Student: The target is a bacterial HTH arsR-type domain-containing protein, with this sequence: METKEVQYKSYYQLERIVKGVSNHRRIEILELLKNNPELSLVNISEKLDVNFKTLSEHIKRLATAGFVVKRYEGHNVRHKITNRGLAILKFLRTLE

The starting design is a minibinder of 72 residues: QSPILQRMLDVIEHAVYAADDFFNEEGKELVLAQADHLARIARQYRNGEGVTEADLEREIQKLQDLVKKYSN

In silico complex, binder last:
Amino acid sequence: METKEVQYKSYYQLERIVKGVSNHRRIEILELLKNNPELSLVNISEKLDVNFKTLSEHIKRLATAGFVVKRYEGHNVRHKITNRGLAILKFLRTLE
Amino acid sequence: QSPILQRMLDVIEHAVYAADDFFNEEGKELVLAQADHLARIARQYRNGEGVTEADLEREIQKLQDLVKKYSN
Repeated sequence: METKEVQYKSYYQLERIVKGVSNHRRIEILELLKNNPELSLVNISEKLDVNFKTLSEHIKRLATAGFVVKRYEGHNVRHKITNRGLAILKFLRTLE
Repeated sequence: QSPILQRMLDVIEHAVYAADDFFNEEGKELVLAQADHLARIARQYRNGEGVTEADLEREIQKLQDLVKKYSN
């Protein structure tokens, strides 16, 4: 019997994923992107009333954890929630 | 949305990522502050609150000049 083909993440990888969402603003960003796919930085900043310095840090942390990717649309960059981002939002709702 | 607003979105995003990834603290602070200002001015333009297209062009150029200054 062999179960090692399963793609289990290490505890370190899980820590990085969880830390990426351990902030209420980052959860809000994921919710926003789930409901309004591919918003620009300007749109996210306006909707959440956060400056670009703070937003850039949150996006970087979300991207590092795999919750958000940049999508190039011509010369524009848009932010798209990933399947992992959708999964963590679903998981968080199960904890309510 | 209007062509100038679409260009502004691209310019802001490029500036923010460039500053975050490559600039010293002074350049990062100046670029991010101008980006925030431009976004406010662009919102006023979109809402018809006294901002002209020329005002937007001027503020966009300021942001691009800052990016150019700190990219070298």

How does it sit on the target?

Tutor: Every structure and outcome here is computed, and none is measured. On the binder's first helix, Leu9, Ile12, Glu13, Val16 and Tyr17 cover a hydrophobic patch formed by the target's Leu41, Val42, Phe52 and Val77. Tyr17 also hydrogen-bonds to target His79, while Asp20 reaches target Ser56 and Lys60. From the second helix, Ala35, Asp36 and Ala39 close around target Phe52, Leu32 rests against target Lys53, and Arg46 forms a salt bridge with target Glu46.

Student: Is the A35D mutant worth synthesizing if my goal is tighter binding?

Tutor: No, it is predicted to bind worse than the start. The binder's Ala35 sets its methyl group against target Phe52, and with aspartate there the complex cannot be placed reliably. A charged group probably suits that snug aromatic surface poorly. The start remains the running best.

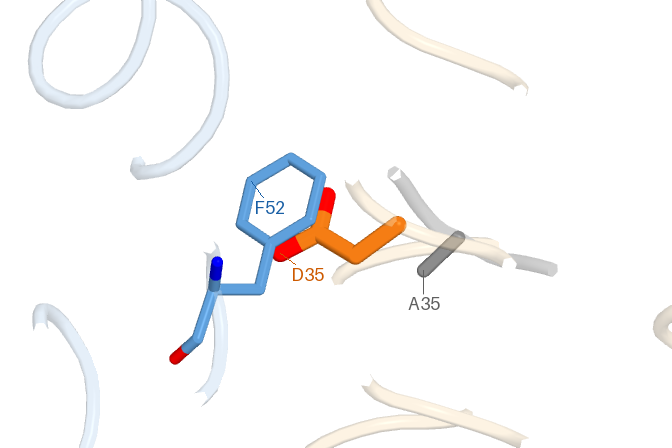
A35D is laid onto the earlier design's pose beside target Phe52, with the old side chain gray, the new one orange and the target blue. Each close-up shows one of several predicted models, with close polar atoms joined by dashes; a bond that most other predictions lack is treated as absent in the text.

Student: In which direction does L32H shift affinity?

Tutor: Neither; predicted affinity is about the same, so the edit is dropped. Histidine lies against target Lys53 as leucine does, and the binder's Glu29 gains a salt bridge to that lysine without evident benefit. This second-helix position does not seem to require an aliphatic side chain.

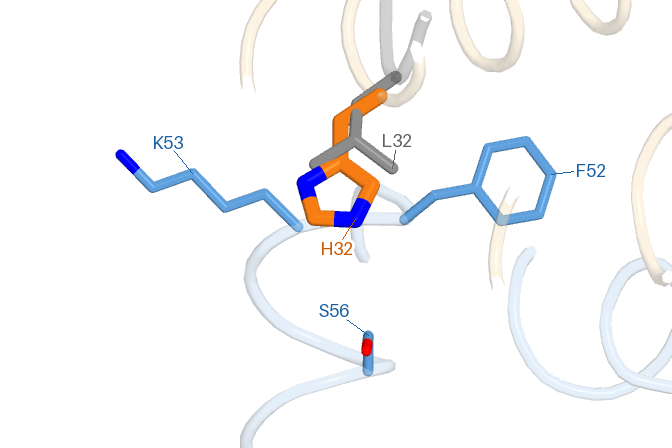
L32H is shown with target Phe52, Lys53 and Ser56.

Student: Is Y17E with D20T expected to increase affinity?

Tutor: No, little change is expected, and the start stays. The binder's Glu17 still touches target Leu41 and Val77, trading tyrosine's hydrogen bond to His79 for a salt bridge with Lys70. Thr20 keeps the hydrogen bond to target Ser56 but gives up the salt bridge with Lys60. The gains and losses may cancel.

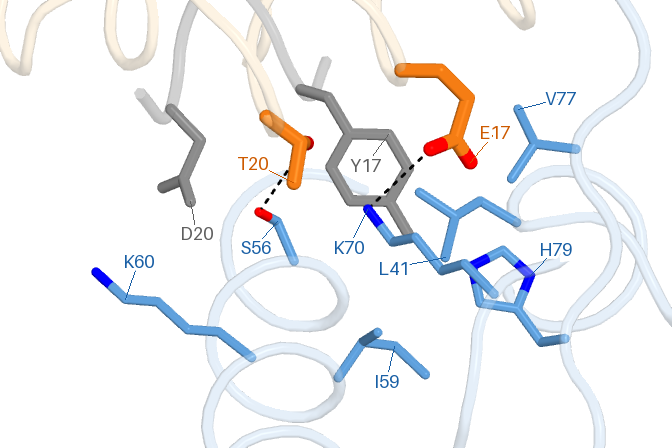
Y17E and D20T are shown with target Leu41, Ser56, Lys60, Lys70, Val77 and His79.

Student: Should I prioritize M8E with R46W?

Tutor: No, predicted binding falls, and neither edit is kept. In the start, Met8 on the first helix has no lasting target contact, while Arg46 pairs with target Glu46. The mutant yields no trustworthy pose. Losing that charge pair is a plausible cause, though the new glutamate could also contribute.

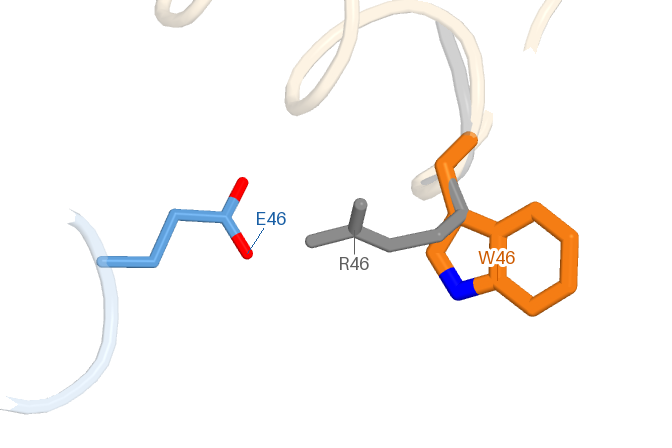
R46W is laid onto the earlier design's pose near target Glu46.

Student: Describe the binding consequence of L9E.

Tutor: Improvement, and the predicted gain is large. The binder's Leu9 simply rests on target Val42; glutamate keeps that contact and adds a hydrogen bond to target Ser40. Elsewhere, binder Glu13 meets target Ser40 and binder Arg43 meets target Glu46, while Asp36 loses its packing against target Phe52. This partly polar edge of the patch may be a poor place for leucine, though the hydrogen bond need not be the reason for the gain. The mutant becomes the running best.

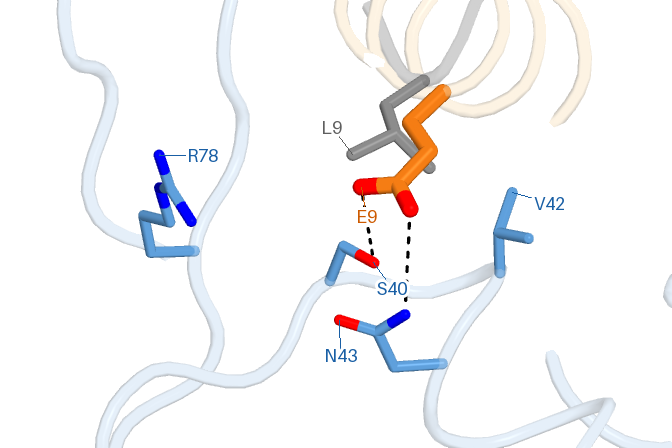
L9E is shown with target Ser40, Val42, Asn43 and Arg78.

Student: D10Y would impair recognition of the target. True?

Tutor: Not true; modelled recognition stays steady. Aspartate and tyrosine at this first-helix position both lean on target His75, and the larger ring brings no apparent advantage. The recently gained contacts of binder Glu13 and Arg43 disappear. The running best keeps Asp10.

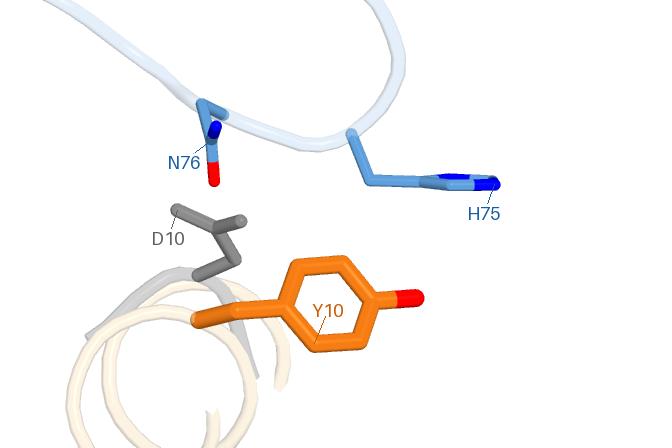
D10Y is shown with target His75 and Asn76.

Student: Is the mutant with D10N and L32Y worth making for tighter binding?

Tutor: Yes, it is predicted to bind better. The binder's Asn10 keeps the contact with target His75 and adds a hydrogen bond to Asn76, in keeping with an amide's ability to both donate and accept. Tyr32 takes over leucine's place against target Lys53, and binder Glu13 parts from target Ser40. Neither edit can be credited alone, and both join L9E in the running best.

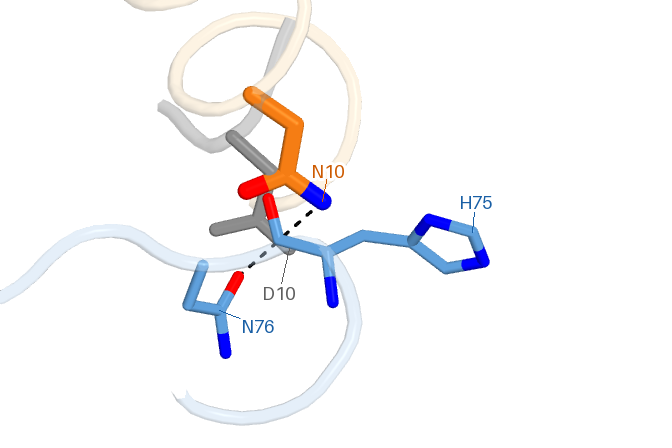
D10N is shown with target His75 and Asn76.

Student: Which way does E9K with V16Y move affinity?

Tutor: Sharply downward in the prediction, so both are discarded. The binder's Glu9 hydrogen-bonds to target Ser40 and Asn43 in the running best, whereas lysine retains only the Val42 contact. Val16 fits against target Leu41 and Phe52, but tyrosine touches only Leu41. Neighboring contacts rearrange too: binder Glu13 loses its bond to the backbone of target Val77 and gains one to that of Val42, and binder Asn10 leaves target His75. Tyrosine may be too bulky here, although the charge reversal could share the blame.

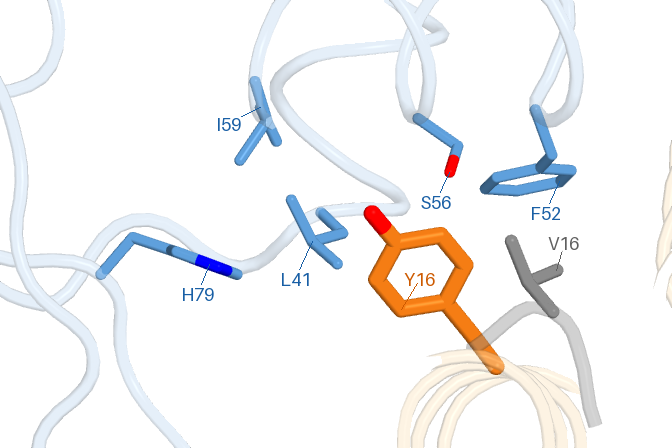
V16Y is shown with target Leu41, Phe52, Ser56, Ile59 and His79.

Student: Should I expect M8Q with E13S to raise affinity?

Tutor: Yes, an increase is expected, and both enter the running best. The binder's Met8 by now rests on target Val42, which glutamine only grazes. Glu13 lies against target Leu41 and Val77 and hydrogen-bonds to their backbones, while serine keeps just a contact with Val77. These sparser contacts do not explain the gain. One possibility is that a small neutral residue avoids the cost of partly burying a charge.

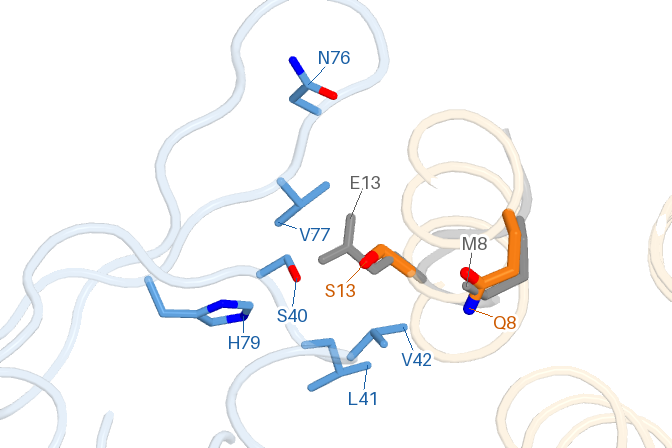
E13S and M8Q are shown with target Ser40, Leu41, Val42, Asn76, Val77 and His79.

Student: Does Y32D deserve priority?

Tutor: Not particularly; predicted binding is about the same, and Tyr32 stays. Aspartate touches target Lys53 as tyrosine does, so the ring seems dispensable. The binder's Asn10 also loses its hydrogen bond to target Asn76, which cautions against giving that bond too much weight.

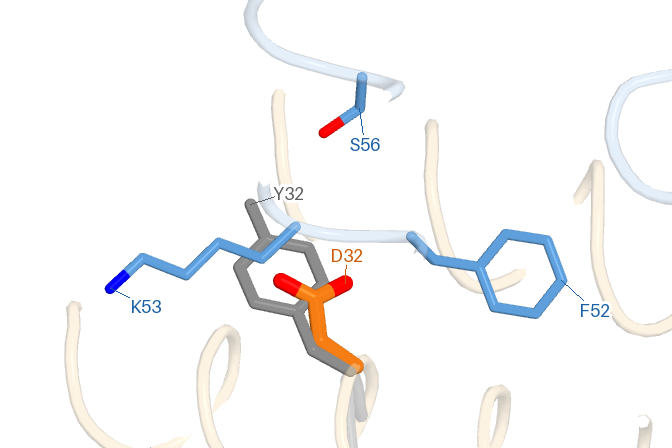
Y32D is shown with target Phe52, Lys53 and Ser56.

Student: What does N10T with V16Y do to binding?

Tutor: Decline, and a steep one is predicted. The binder's Asn10 normally meets target His75 and Asn76, and Val16 meets Leu41 and Phe52, but the mutant settles into no dependable arrangement. Both mutants carrying Tyr16 fare very badly, which suggests crowding, though neither tests that edit alone. The running best stands.

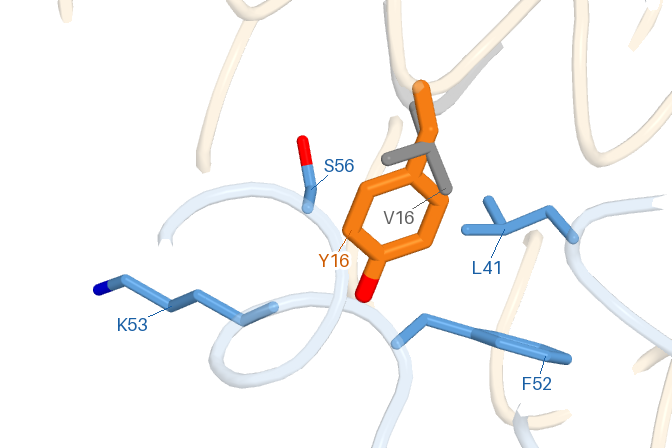
V16Y is shown with target Leu41, Phe52, Lys53 and Ser56.

Student: Is it true that I12W would impair recognition?

Tutor: True, it is predicted to be severely impaired. The binder's Ile12 nestles against target Val42 and Phe52 in the middle of the interface, and with tryptophan the binding mode becomes uncertain. The indole is probably too large for the space, so hydrophobicity alone appears insufficient. Ile12 is retained.

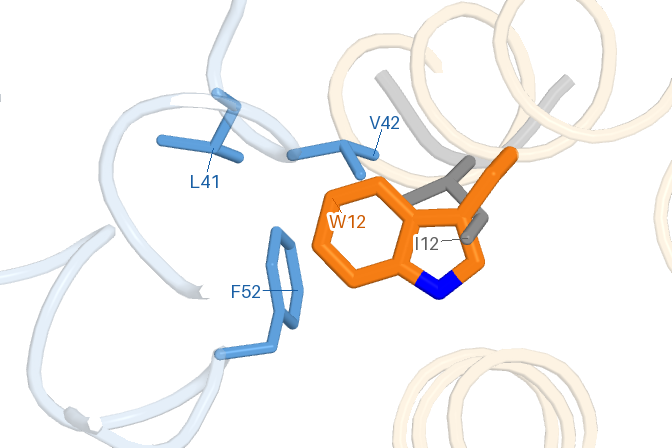
I12W is shown with target Leu41, Val42 and Phe52.

Student: Would Y32R with R46Q be worth synthesizing?

Tutor: No, it is expected to bind worse, and it is set aside. The binder's Arg32 still touches target Lys53, but puts a positive charge beside another. Gln46 loses arginine's salt bridge to target Glu46 and finds no stable replacement. Either could hurt, though this decline and the one with R46W both fit a useful role for Arg46.

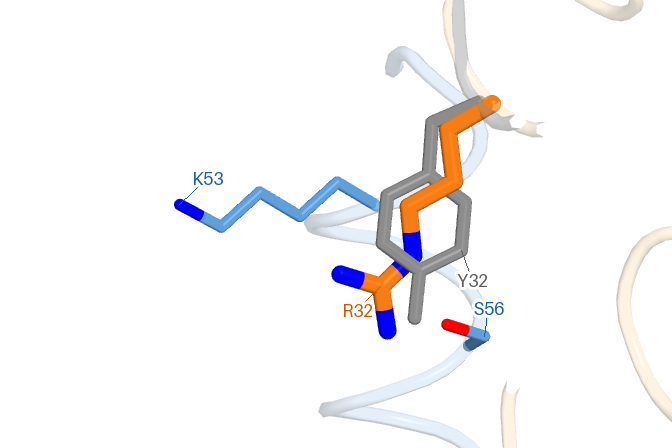
Y32R is shown with target Lys53 and Ser56.

Student: Predict the direction in which N10Q with D20P shifts affinity.

Tutor: Neither direction; computed affinity holds, and the pair is not adopted. The binder's Gln10 reproduces asparagine's contacts with target His75 and Asn76, while Pro20 gives up the hydrogen bond to target Ser56. Bonds from binder Gln6 to target Asn76 and from Glu9 to target Asn43 also vanish. These peripheral bonds appear to contribute little.

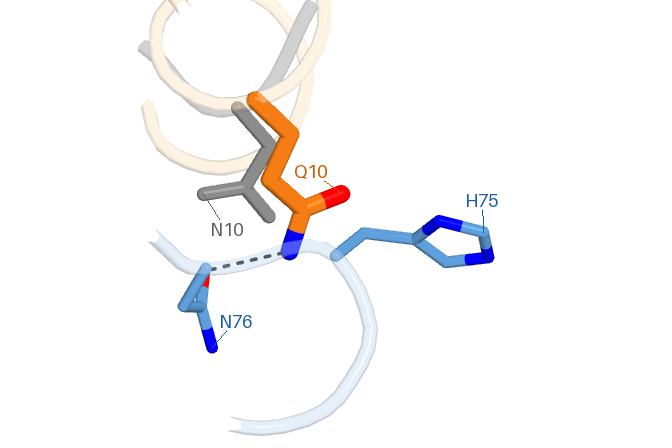
N10Q is shown with target His75 and Asn76.

Student: Is A54E expected to increase affinity?

Tutor: No, no change is expected. Position 54 lies on the binder's third helix, where neither alanine nor glutamate keeps contact with the target, so the added charge presumably has no partner there. The running best keeps alanine.

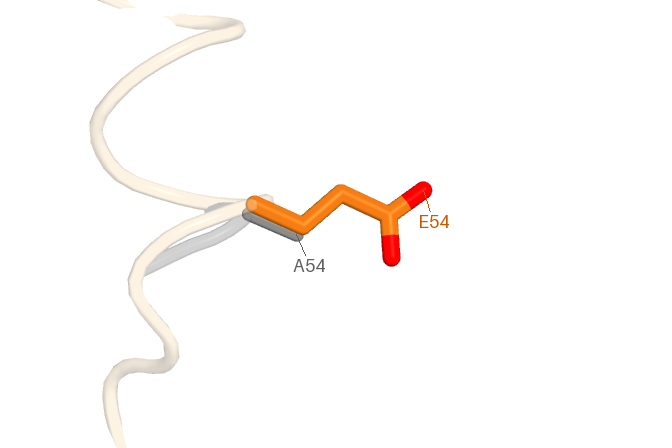
A54E is shown, with no target residue close enough to be drawn.

Student: Should I put E9V with D20Q high on my list?

Tutor: There is no particular reason to; predicted binding is similar, and neither is carried forward. The binder's Val9 retains the contact with target Val42 but loses the hydrogen bonds to Ser40 and Asn43. Gln20 bonds to the backbone of target Ser56, aspartate's partner residue, and binder Glu29 gains packing against target Lys53. Glutamate is thus not indispensable at position 9 in this setting. Perhaps removing leucine accounts for part of the L9E gain, or Gln20 compensates here.

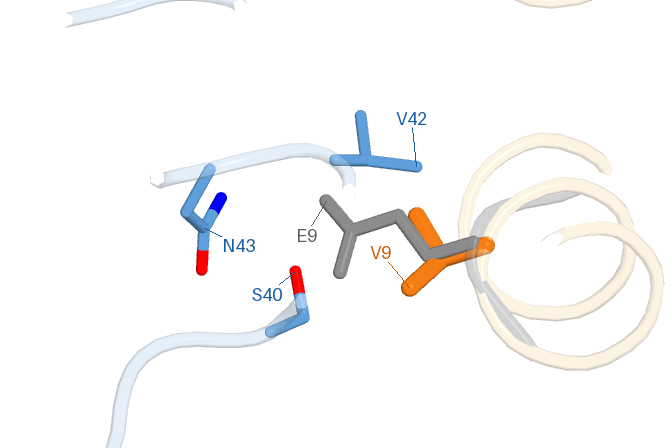
E9V is shown with target Ser40, Val42 and Asn43.

Student: Give me a verdict on the effect of E57D on binding.

Tutor: None, as predicted. The edit shortens an acidic side chain on the binder's third helix while preserving its charge, and neither version engages the target. Glu57 stays.

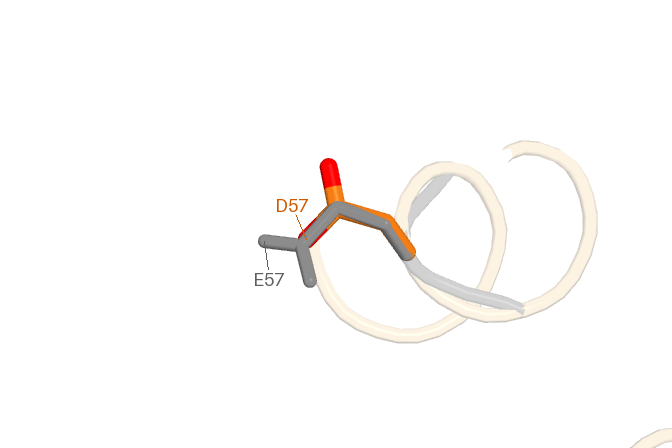
E57D is shown, with no target residue near enough to appear.

Student: E29R would impair recognition. True or false?

Tutor: False; recognition is predicted to hold steady. The binder's Glu29, on the second helix, forms a salt bridge with target Lys53, while arginine makes no persistent contact. That bridge may be exposed to water, where charge pairs often add little. The edit is not kept.

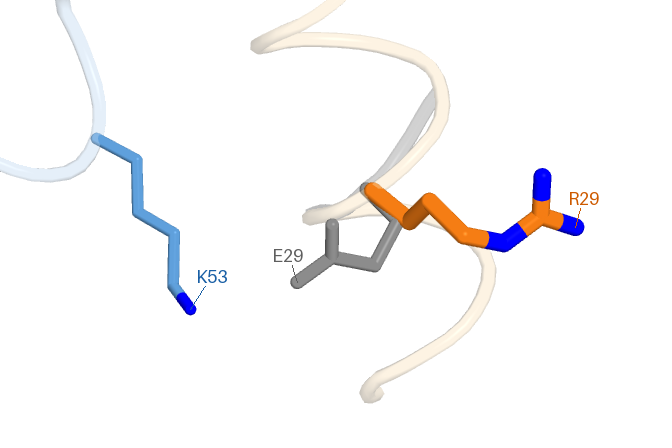
E29R is shown with target Lys53.

Student: For tighter binding, is I12K with Y17D worth making?

Tutor: No, it is predicted to bind far worse, and the running best is unchanged. The binder's Lys12 still touches target Val42 but leaves Phe52 and pairs with Glu46. Asp17 contacts target Val77 and bonds to its backbone, giving up tyrosine's reach to Leu41, Lys70 and His79. The whole binder shifts, taking Glu9 away from target Ser40 and Val42 and close to the like-charged Glu46. New salt bridges, including one from binder Asp20 to target Lys70, apparently cannot make up for lost hydrophobic packing, though the two edits' shares are unknown.

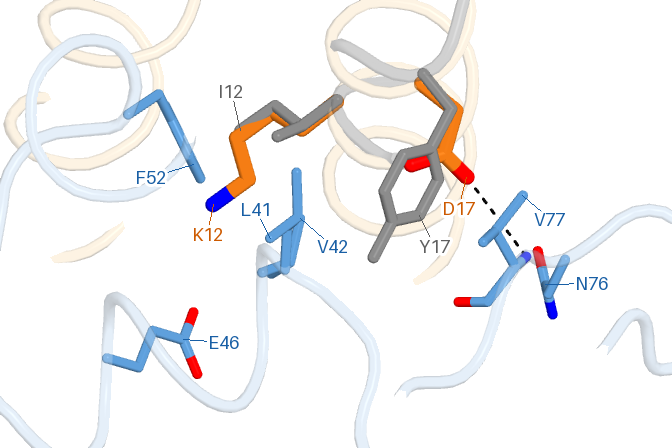
Y17D and I12K are shown with target Leu41, Val42, Glu46, Phe52, Asn76 and Val77, with the old binder laid onto the new pose.

Student: Which design ranks highest overall?

Tutor: The one carrying M8Q, L9E, D10N, E13S and L32Y, which has a confidently modelled interface and is predicted to bind far better than the start. Its sequence is: QSPILQRQENVISHAVYAADDFFNEEGKELVYAQADHLARIARQYRNGEGVTEADLEREIQKLQDLVKKYSN

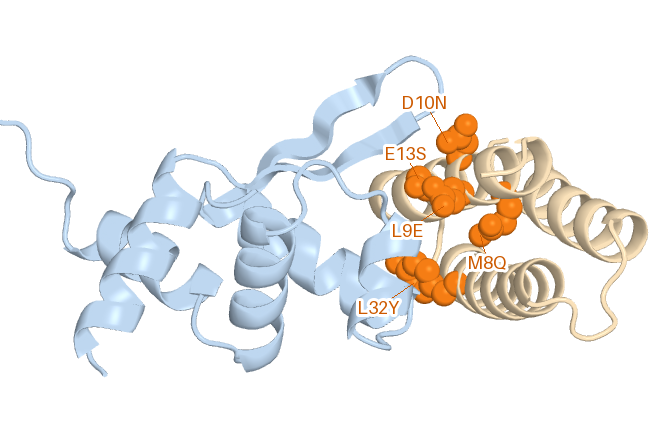
The final complex is shown with the target pale blue, the binder pale orange and the side chains that differ from the start as orange spheres.

Student: What does this target want from a binder?

Tutor: The predictions favor a closely fitted hydrophobic center, with binder Ile12 and Val16 against target Leu41, Val42 and Phe52, and a small Ala35 beside Phe52. Binder Asp36 and Ala39 also meet that phenylalanine, though no mutant tests them. Tyr17 extends the cover toward target Val77 and His79, but glutamate is tolerated there alongside D20T.

Around the center, they favor glutamate over leucine at binder position 9, with valine acceptable alongside D20Q, and a positive Arg46 facing target Glu46. The neutral polar Gln8 and Ser13 are favored as a pair, as are Asn10 and Tyr32. Positions 10, 20, 29 and 32 each accept some variation, and the third-helix edits make no clear difference.

The predictions argue against a bulky ring at position 12 or aspartate at 35. From paired edits, and so less firmly, they also argue against tyrosine at 16, charges at both 12 and 17, and removing Arg46. Above all, they favor preserving the fit around target Phe52 over adding salt bridges at its expense.